Binding a helix-and-loop surface on a NifU-like protein

How does a small protein cover a greasy patch without smothering the polar groups around it? This site poses that problem. Its helices expose hydrocarbon and aromatic side chains, with charges scattered among them and a loop of polar backbone alongside. Each group that a binder takes out of water needs a suitable partner in return.

The target is a bacterial NifU-like protein: MQDLTDLYQSVILDHNRRPRNRGKLPTANRVAHGENPSCGDQCTVYLRLDGDRIGDISFDGSGCAISQASASLMTLNLKGKTAPEAEAIYADVHHLVTTGKVDENNLSDLAALAGVHQFPARIKCATLGWHAALNALKGDPITATTETHKD

We start from this 70-residue minibinder: QRFNPRPGESYMEHFLRNPQYLGEPEEARRMVEDILRNRLGELSEEDALMAYMILAFLRQVLRIRRRRAQ

Modelled complex:
Amino acid sequence: MQDLTDLYQSVILDHNRRPRNRGKLPTANRVAHGENPSCGDQCTVYLRLDGDRIGDISFDGSGCAISQASASLMTLNLKGKTAPEAEAIYADVHHLVTTGKVDENNLSDLAALAGVHQFPARIKCATLGWHAALNALKGDPITATTETHKD
Amino acid sequence: QRFNPRPGESYMEHFLRNPQYLGEPEEARRMVEDILRNRLGELSEEDALMAYMILAFLRQVLRIRRRRAQ
């Protein structure tokens, strides 16, 4: 049990223990925050959009192991992508976590996320960073804000 | 090296290229399936979730290997 768990958890726990692209991104020109009120997980995504492609992306936050590992995987998979490509990748992730079905040609470590479907309450943990990233892509660039209270 | 993919390479691609590094993946899959079928109540929720994710990964590796062997 423990040896098998350690061996194969290195694919997923590696992202939790050594998250890729964690921390504030000083060159970010887009930022969004997400949180899961049910469990208190929170994730902030920083990205630099270079023309129509994500030139760099990072995340920071707190939460369960799955939210952290999924956010780490998210940064690796979205770097270099356009917003439409990022949307398509997330549609695949959503399919994985809601159905447990993996496309037969999937060579990505995202395939492991299919196991999340066994725990529907954890789907929001696994998707939190992805939603924050897509919101960062849709939102206004970071500016010296003059945010008003009007709407 | 065993768990260190090349830069830009997924773990899936790494183990497909180096099947010897994954050990006995069909036996590992059966062991994880047995644990989840017969001993799920002995696992914390986090451990059960990890086991299901490992199983999904193993199933995909084995599925691709079978296809490539045809």
């Amino acid at each position: 049990m423990q040896d098998l768990t350690d061996l194969y958890q290195s694919v997923i726990l590696d992202h939790n223990r050594r998250p890729r692209n964690r921390g504030k991104l000083p060159t970010a020109n887009r930022v969004a925050h997400g949180e899961n009120p049910s469990c208190g997980d929170q994730c902030t995504v920083y990205l630099r959009l270079d023309g129509d492609r994500i030139g760099d992306i990072s995340f920071d936050g707190s939460g369960c192991a799955i939210s952290q590992a999924s956010a780490s995987l998210m940064t690796l998979n979205l770097k270099g992508k356009t917003a439409p490509e990022a949307e398509a990748i997330y549609a695949d992730v959503h399919h994985l976590v809601t159905t447990g079905k993996v496309d037969e040609n999937n060579l990505s470590d995202l395939a492991a996320l299919a196991g999340v479907h066994q725990f529907p309450a954890r789907i929001k943990c696994a998707t939190l960073g992805w939603h924050a990233a897509l919101n960062a892509l849709k939102g206004d660039p970071i500016t010296a804000t003059t945010e008003t209270h009007k709407d | 090296q065993r768990f260190n993919p090349r830069p830009g390479e997924s773990y899936m691609e790494h183990f497909l290229r180096n099947p010897q590094y994954l050990g006995e993946p069909e036996e590992a899959r059966r062991m994880v399936e047995d644990i989840l079928r017969n001993r799920l109540g002995e696992l914390s929720e986090e451990d059960a979730l990890m086991a299901y994710m490992i199983l999904a990964f193993l199933r995909q590796v084995l599925r691709i290997r079978r296809r490539r062997a045809q």

All structures and effects on binding here come from prediction, so treat them as plausible guesses that no experiment has checked. Each mutant is compared with the parent, meaning the best design so far, and every swap is in the binder.

We begin with F3T/V32D. F3, in the opening loop, grazes target L7 and S10, while V32, in the second helix, rests against target L4. Predicted affinity is far lower, and no reliable bound arrangement emerges. A carboxylate beside a leucine could be costly to strip of water, but the missing ring may matter too.

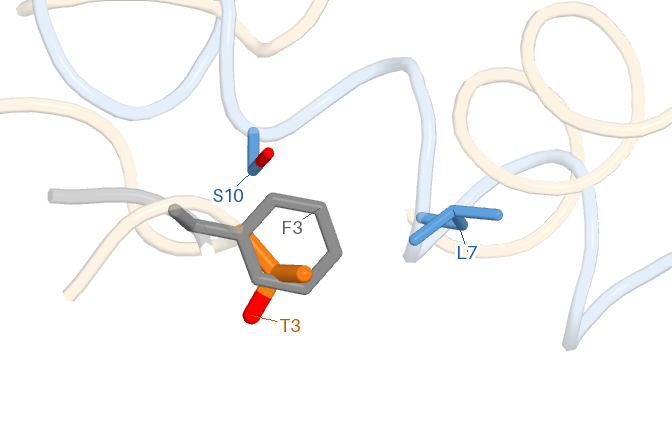
F3T laid onto the parent's pose near target L7 and S10, with the old side chain gray, the new one orange and target residues blue. Dashes in these pictures mark polar contacts in a single prediction; a bond that most other predictions lack is treated as absent in the text.

Next comes R2L/A56L. The loop residue R2 has no lasting target partner, and A56, in the third helix, lies against target A112 and A114. The calculation strongly disfavors the pair and cannot place the binder with confidence. Leucine may be too large where alanines meet, though its effect is not isolated.

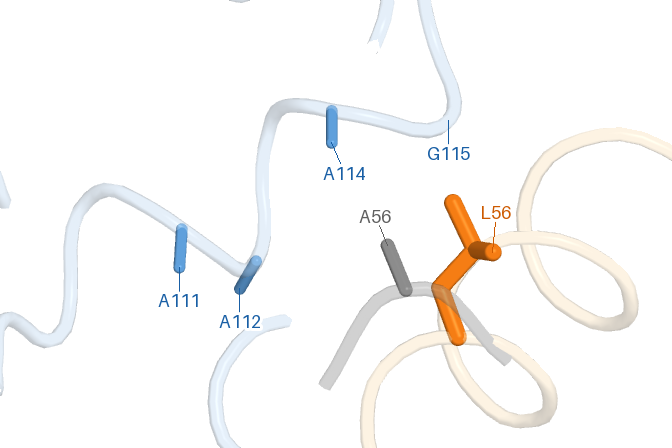
A56L beside target A111, A112, A114 and G115.

I54M/R63E changes two residues of the third helix. I54 leans on target Y8, and R63 hydrogen-bonds to the backbone of target V102 while lying against E104. The result is a large predicted loss, with no dependable pose. Glutamate cannot donate that hydrogen bond and brings negative charge to an acidic loop. The more flexible methionine could also contribute.

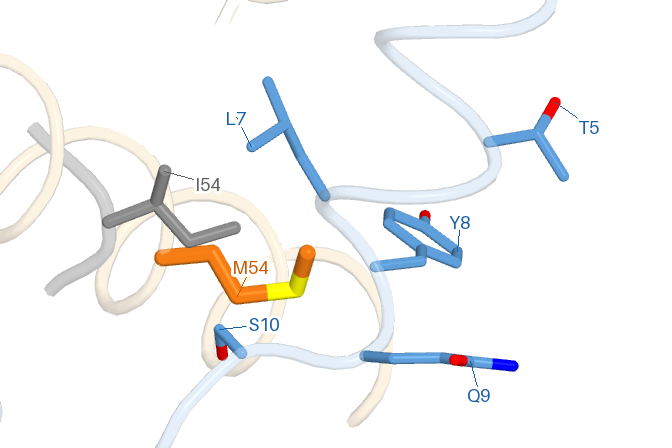
I54M with target L7, Y8 and Q9.

Now take S10G, just before the first helix. The serine hydrogen-bonds to the backbone of target L107. Predicted affinity is higher, and this mutant becomes the parent. Glycine only brushes target D109, and binder Y11 stops packing against that residue, so the contacts do not explain the gain. Perhaps glycine lets the loop take a less strained shape.

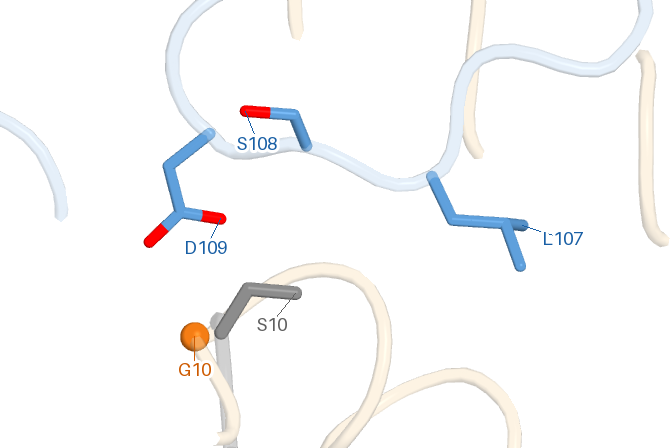
S10G beside target L107, S108 and D109.

I54F replaces the isoleucine that meets target Y8. On its own, this swap brings a large predicted loss, and the binder finds no convincing pose. Both side chains are hydrophobic, so shape is the likely issue: a broad, rigid ring may not fit where a compact, branched group does.

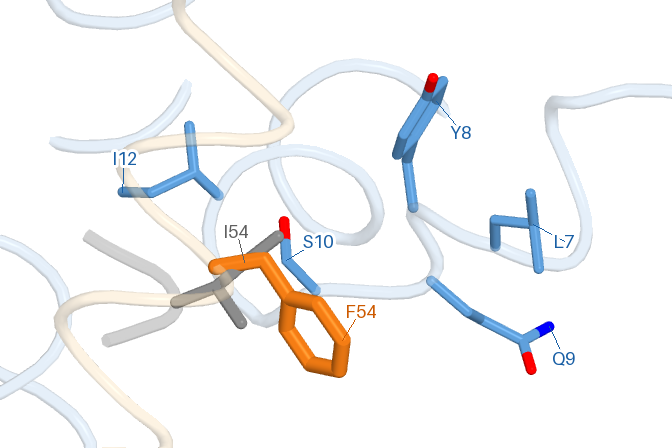
I54F near target L7, Y8 and I12.

E24V alters a second-helix glutamate that has no regular contact with the target. Predicted affinity falls sharply, and the docking becomes uncertain. No lost target contact accounts for this. The glutamate may instead help stabilize the binder's own helix.

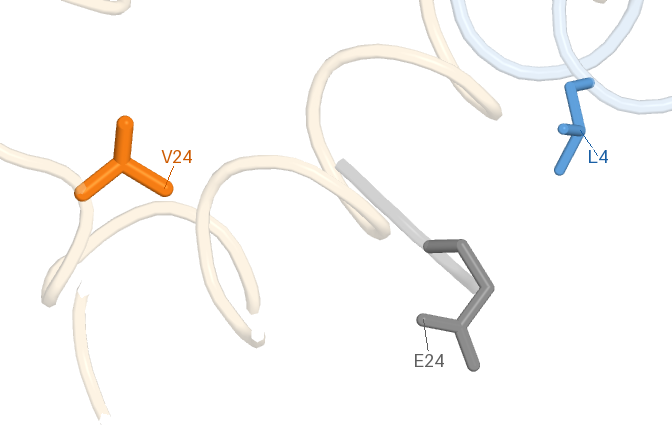
E24V laid onto the parent's pose, with target L4.

E24D/M50F shortens that same glutamate and changes M50, a third-helix residue touching target I12. This mutant is heavily disfavored by the calculation. D24 stays clear of the target, while F50 reaches I12, L13 and A65. Elsewhere, binder L22 picks up target L7, and binder R67 stops packing on target E104. Given E24V, I suspect position 24, since aspartate and valine both suit helices less well than glutamate, but this pair cannot settle it.

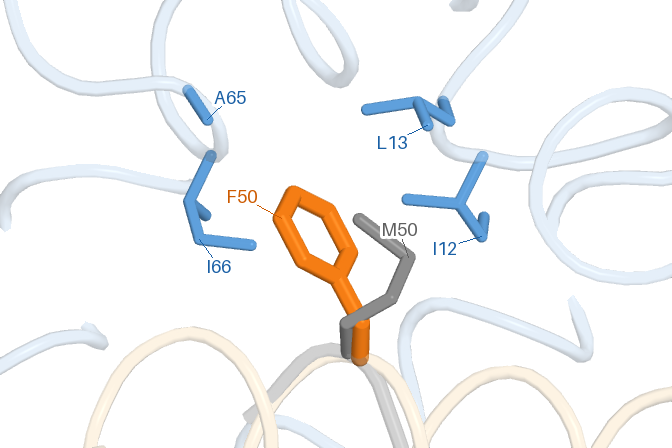
M50F among target I12, L13, A65 and I66.

Consider Y11Q/Y52I. In the first helix, Y11 lies on target V11 and D14, hydrogen-bonds to D14, and uses its backbone to bond with D109. In the third, Y52 covers target G115, Q118 and F119. The predicted loss is large, and no trustworthy complex forms. Removing both rings probably sacrifices broad packing surfaces, although we cannot divide the cost between them.

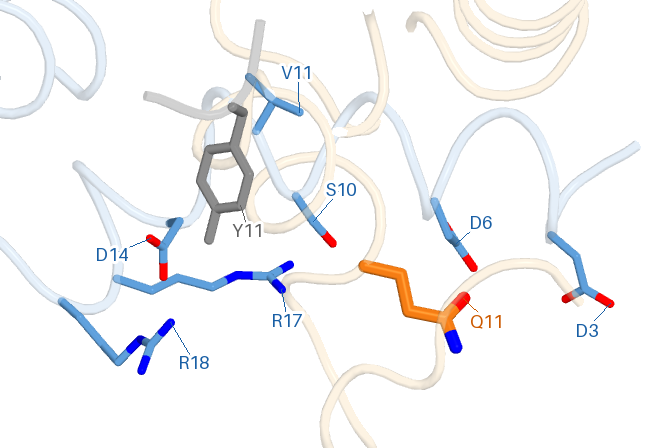
Y11Q laid onto the parent's pose near target S10, V11 and D14.

In I35L/Q60H, the second-helix isoleucine has no persistent target contact in this parent. Q60, on the third helix, touches target V102 and hydrogen-bonds to the backbone of D103 and N106. Predicted affinity is much lower, with the pose left unresolved. Histidine may lack the reach and flexibility to reproduce those bonds, or leucine may disturb the binder's own packing.

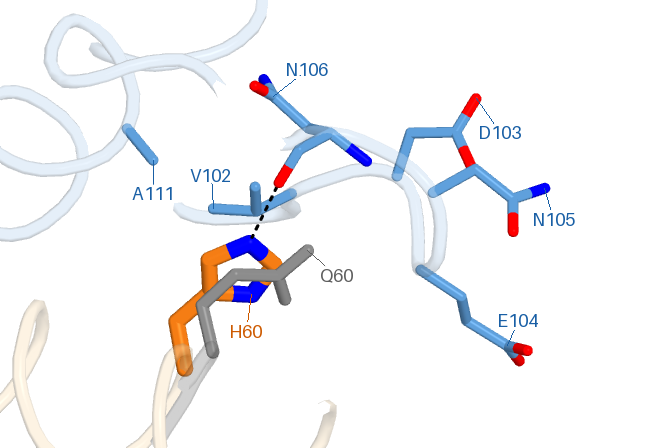
Q60H beside target V102, D103, E104 and N106.

E13M replaces a first-helix glutamate that rests against target L107. The calculation returns a large loss. The binder shifts, methionine keeps no steady hold on the target, and binder Y11 loses its packing on target V11 and its hydrogen bond to D14. New contacts, including binder Q60 with target L107, apparently cannot compensate. A nearby leucine is no guarantee that a greasier residue will help.

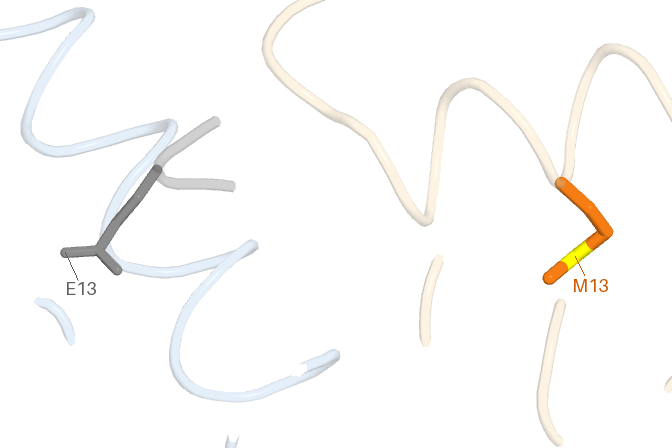
E13M with the old binder laid onto the new pose, where no target residue is near enough to draw.

P25L changes a proline in the second helix that makes no sustained target contact. Here we get a predicted gain, and the parent now carries S10G/P25L. Leucine packs against target L7. Binder R2 also forms a salt bridge with target D3, and binder F3 trades target S10 for D3. Covering L7 with hydrocarbon is a plausible source of the gain, perhaps helped by the shift in that loop.

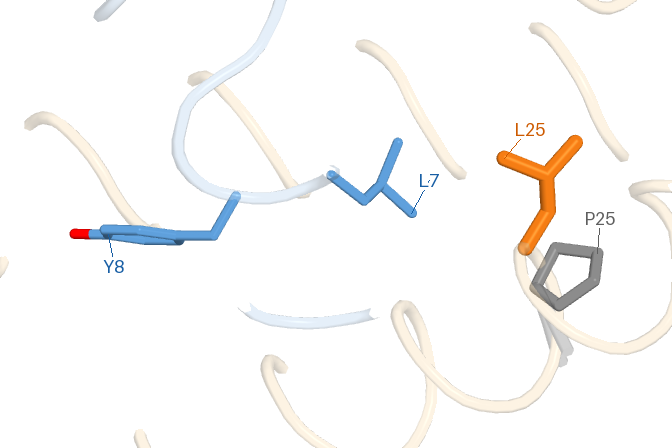
P25L next to target L7 and Y8.

R68E reverses a charge near the end of the third helix, where the arginine just skims target L107. Predicted affinity is essentially unchanged, so the parent stays. Glutamate has no steady target partner, which suggests that this position is peripheral.

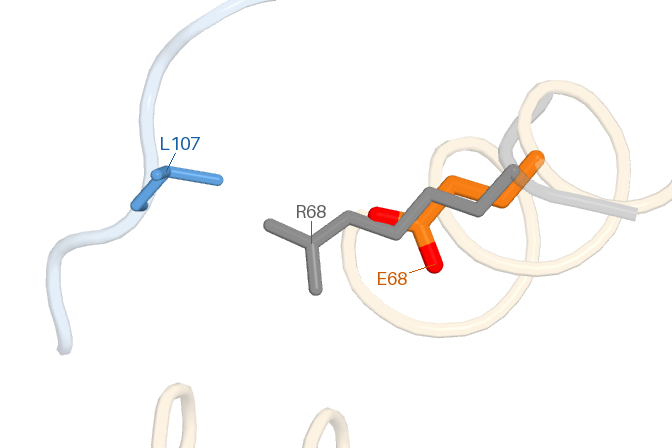
R68E with target L107.

F3Y/V32T adds a hydroxyl at each position. In this parent, F3 packs against target D3, D6 and L7, while V32 has no consistent target contact. The calculation favors the pair, which joins the parent. Y3 keeps D6 and L7, and T32 hydrogen-bonds to target Y8. Binder L58 gains target L7, and binder R2 moves its packing from target D3 to D6. Compared with F3T/V32D, this pair preserves a ring and offers Y8 an uncharged partner. That may explain the difference, but neither swap can take sole credit.

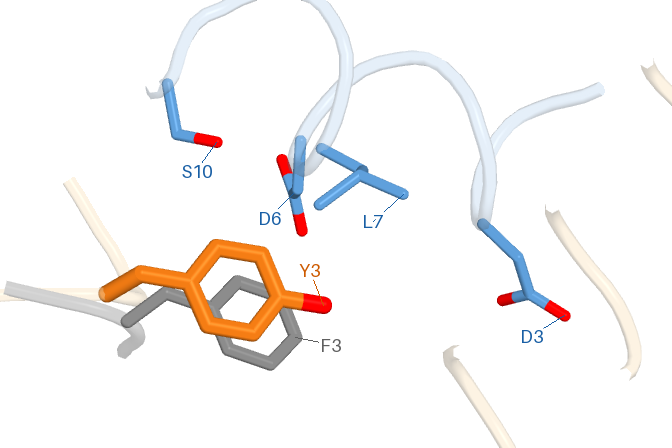
F3Y among target D3, D6, L7 and S10.

L49M/A56P returns us to the third helix. L49 nestles among target I66, V116, F119 and R122, and A56 touches target A114. Predicted affinity is lower. Methionine loses V116, though proline keeps A114. Binder E45 and A48 also come away from target F119, and binder E46 loses its salt bridge to R122. Proline may distort the helix, methionine may fill the site less well, or both.

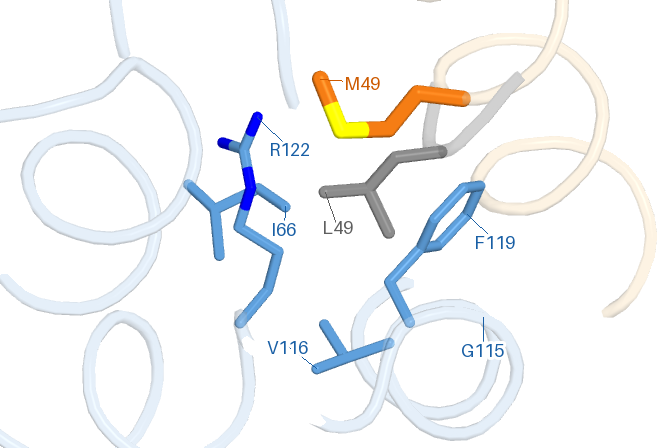
L49M among target I66, V116, F119 and R122.

Now for M12R/F57K. M12, in the first helix, packs on target L107 and S108, and its backbone bonds to D109. F57, in the third, covers target V11 and A112. A large predicted loss follows, without a credible bound structure. Both swaps put charge against nonpolar surface, where shedding water is likely to be expensive.

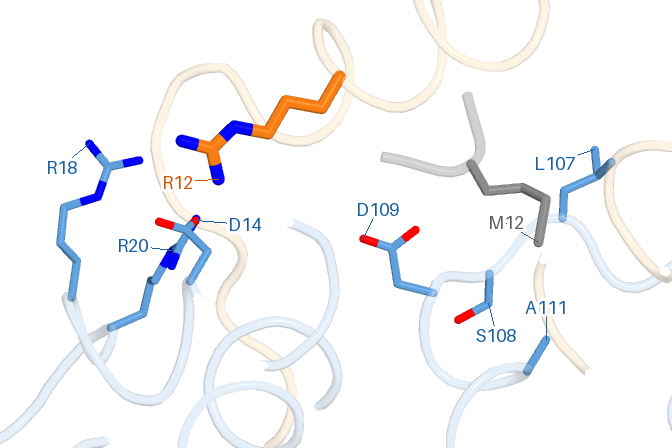
M12R laid onto the parent's pose near target L107, S108 and D109.

We revisit M50F, this time alone, with the methionine touching target I12 and L13. Predicted affinity holds about level, and we keep the parent. The ring adds target A65, while binder E46 loses its salt bridge to target R122, so the changes may cancel. This strengthens the suspicion that E24D caused the earlier loss, although the parent has changed since then.

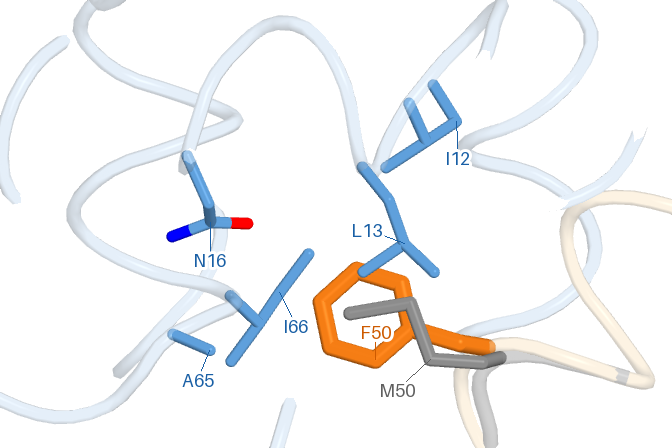
M50F beside target I12, L13, A65 and I66.

The best design overall carries F3Y/S10G/P25L/V32T. It has a confidently modelled interface and a much higher predicted affinity than the start.

Its sequence is: QRYNPRPGEGYMEHFLRNPQYLGELEEARRMTEDILRNRLGELSEEDALMAYMILAFLRQVLRIRRRRAQ

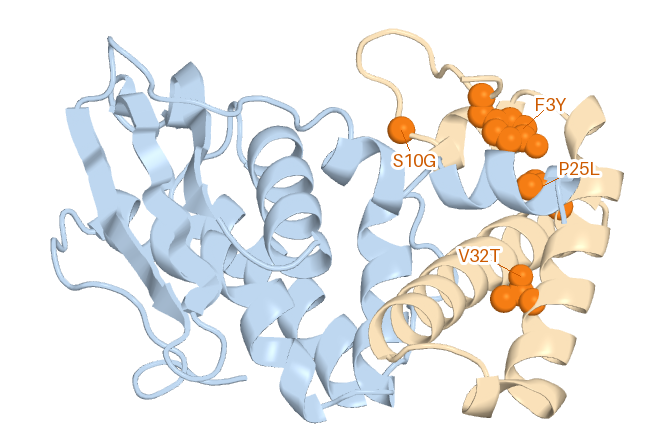
The whole final complex, with the target pale blue, the binder pale orange and the side chains that differ from the start as orange spheres.

So what does this target want? The predictions favor a hydrophobic face on the binder's third helix, with L49, M50, Y52, M53 and F57 covering target V11, I12, L13, I66 and the stretch from A112 to F119. M53 lies at the heart of that patch, though it is never varied. Position 50 tolerates a ring, position 54 prefers isoleucine against target Y8, and alanine remains the safest choice at 56.

Around that face, the favored design matches polar groups to specific partners. Binder Q60, R63 and R67 hydrogen-bond to the target loop from V102 to N106, and binder E45 and E46 pair with target R122. Binder Y11 reaches target D14, and binder M12 covers target L107. The predicted gains come at the edges, from glycine at 10, leucine at 25 against target L7, and tyrosine at 3 together with threonine at 32.

The calculations warn against extra bulk at 54 and against replacing the glutamates at 13 and 24. Less directly, through paired swaps, they also discourage charge on the nonpolar contacts, removal of the interface rings, proline within the third helix, and loss of the hydrogen-bond donors facing the target's acidic loop.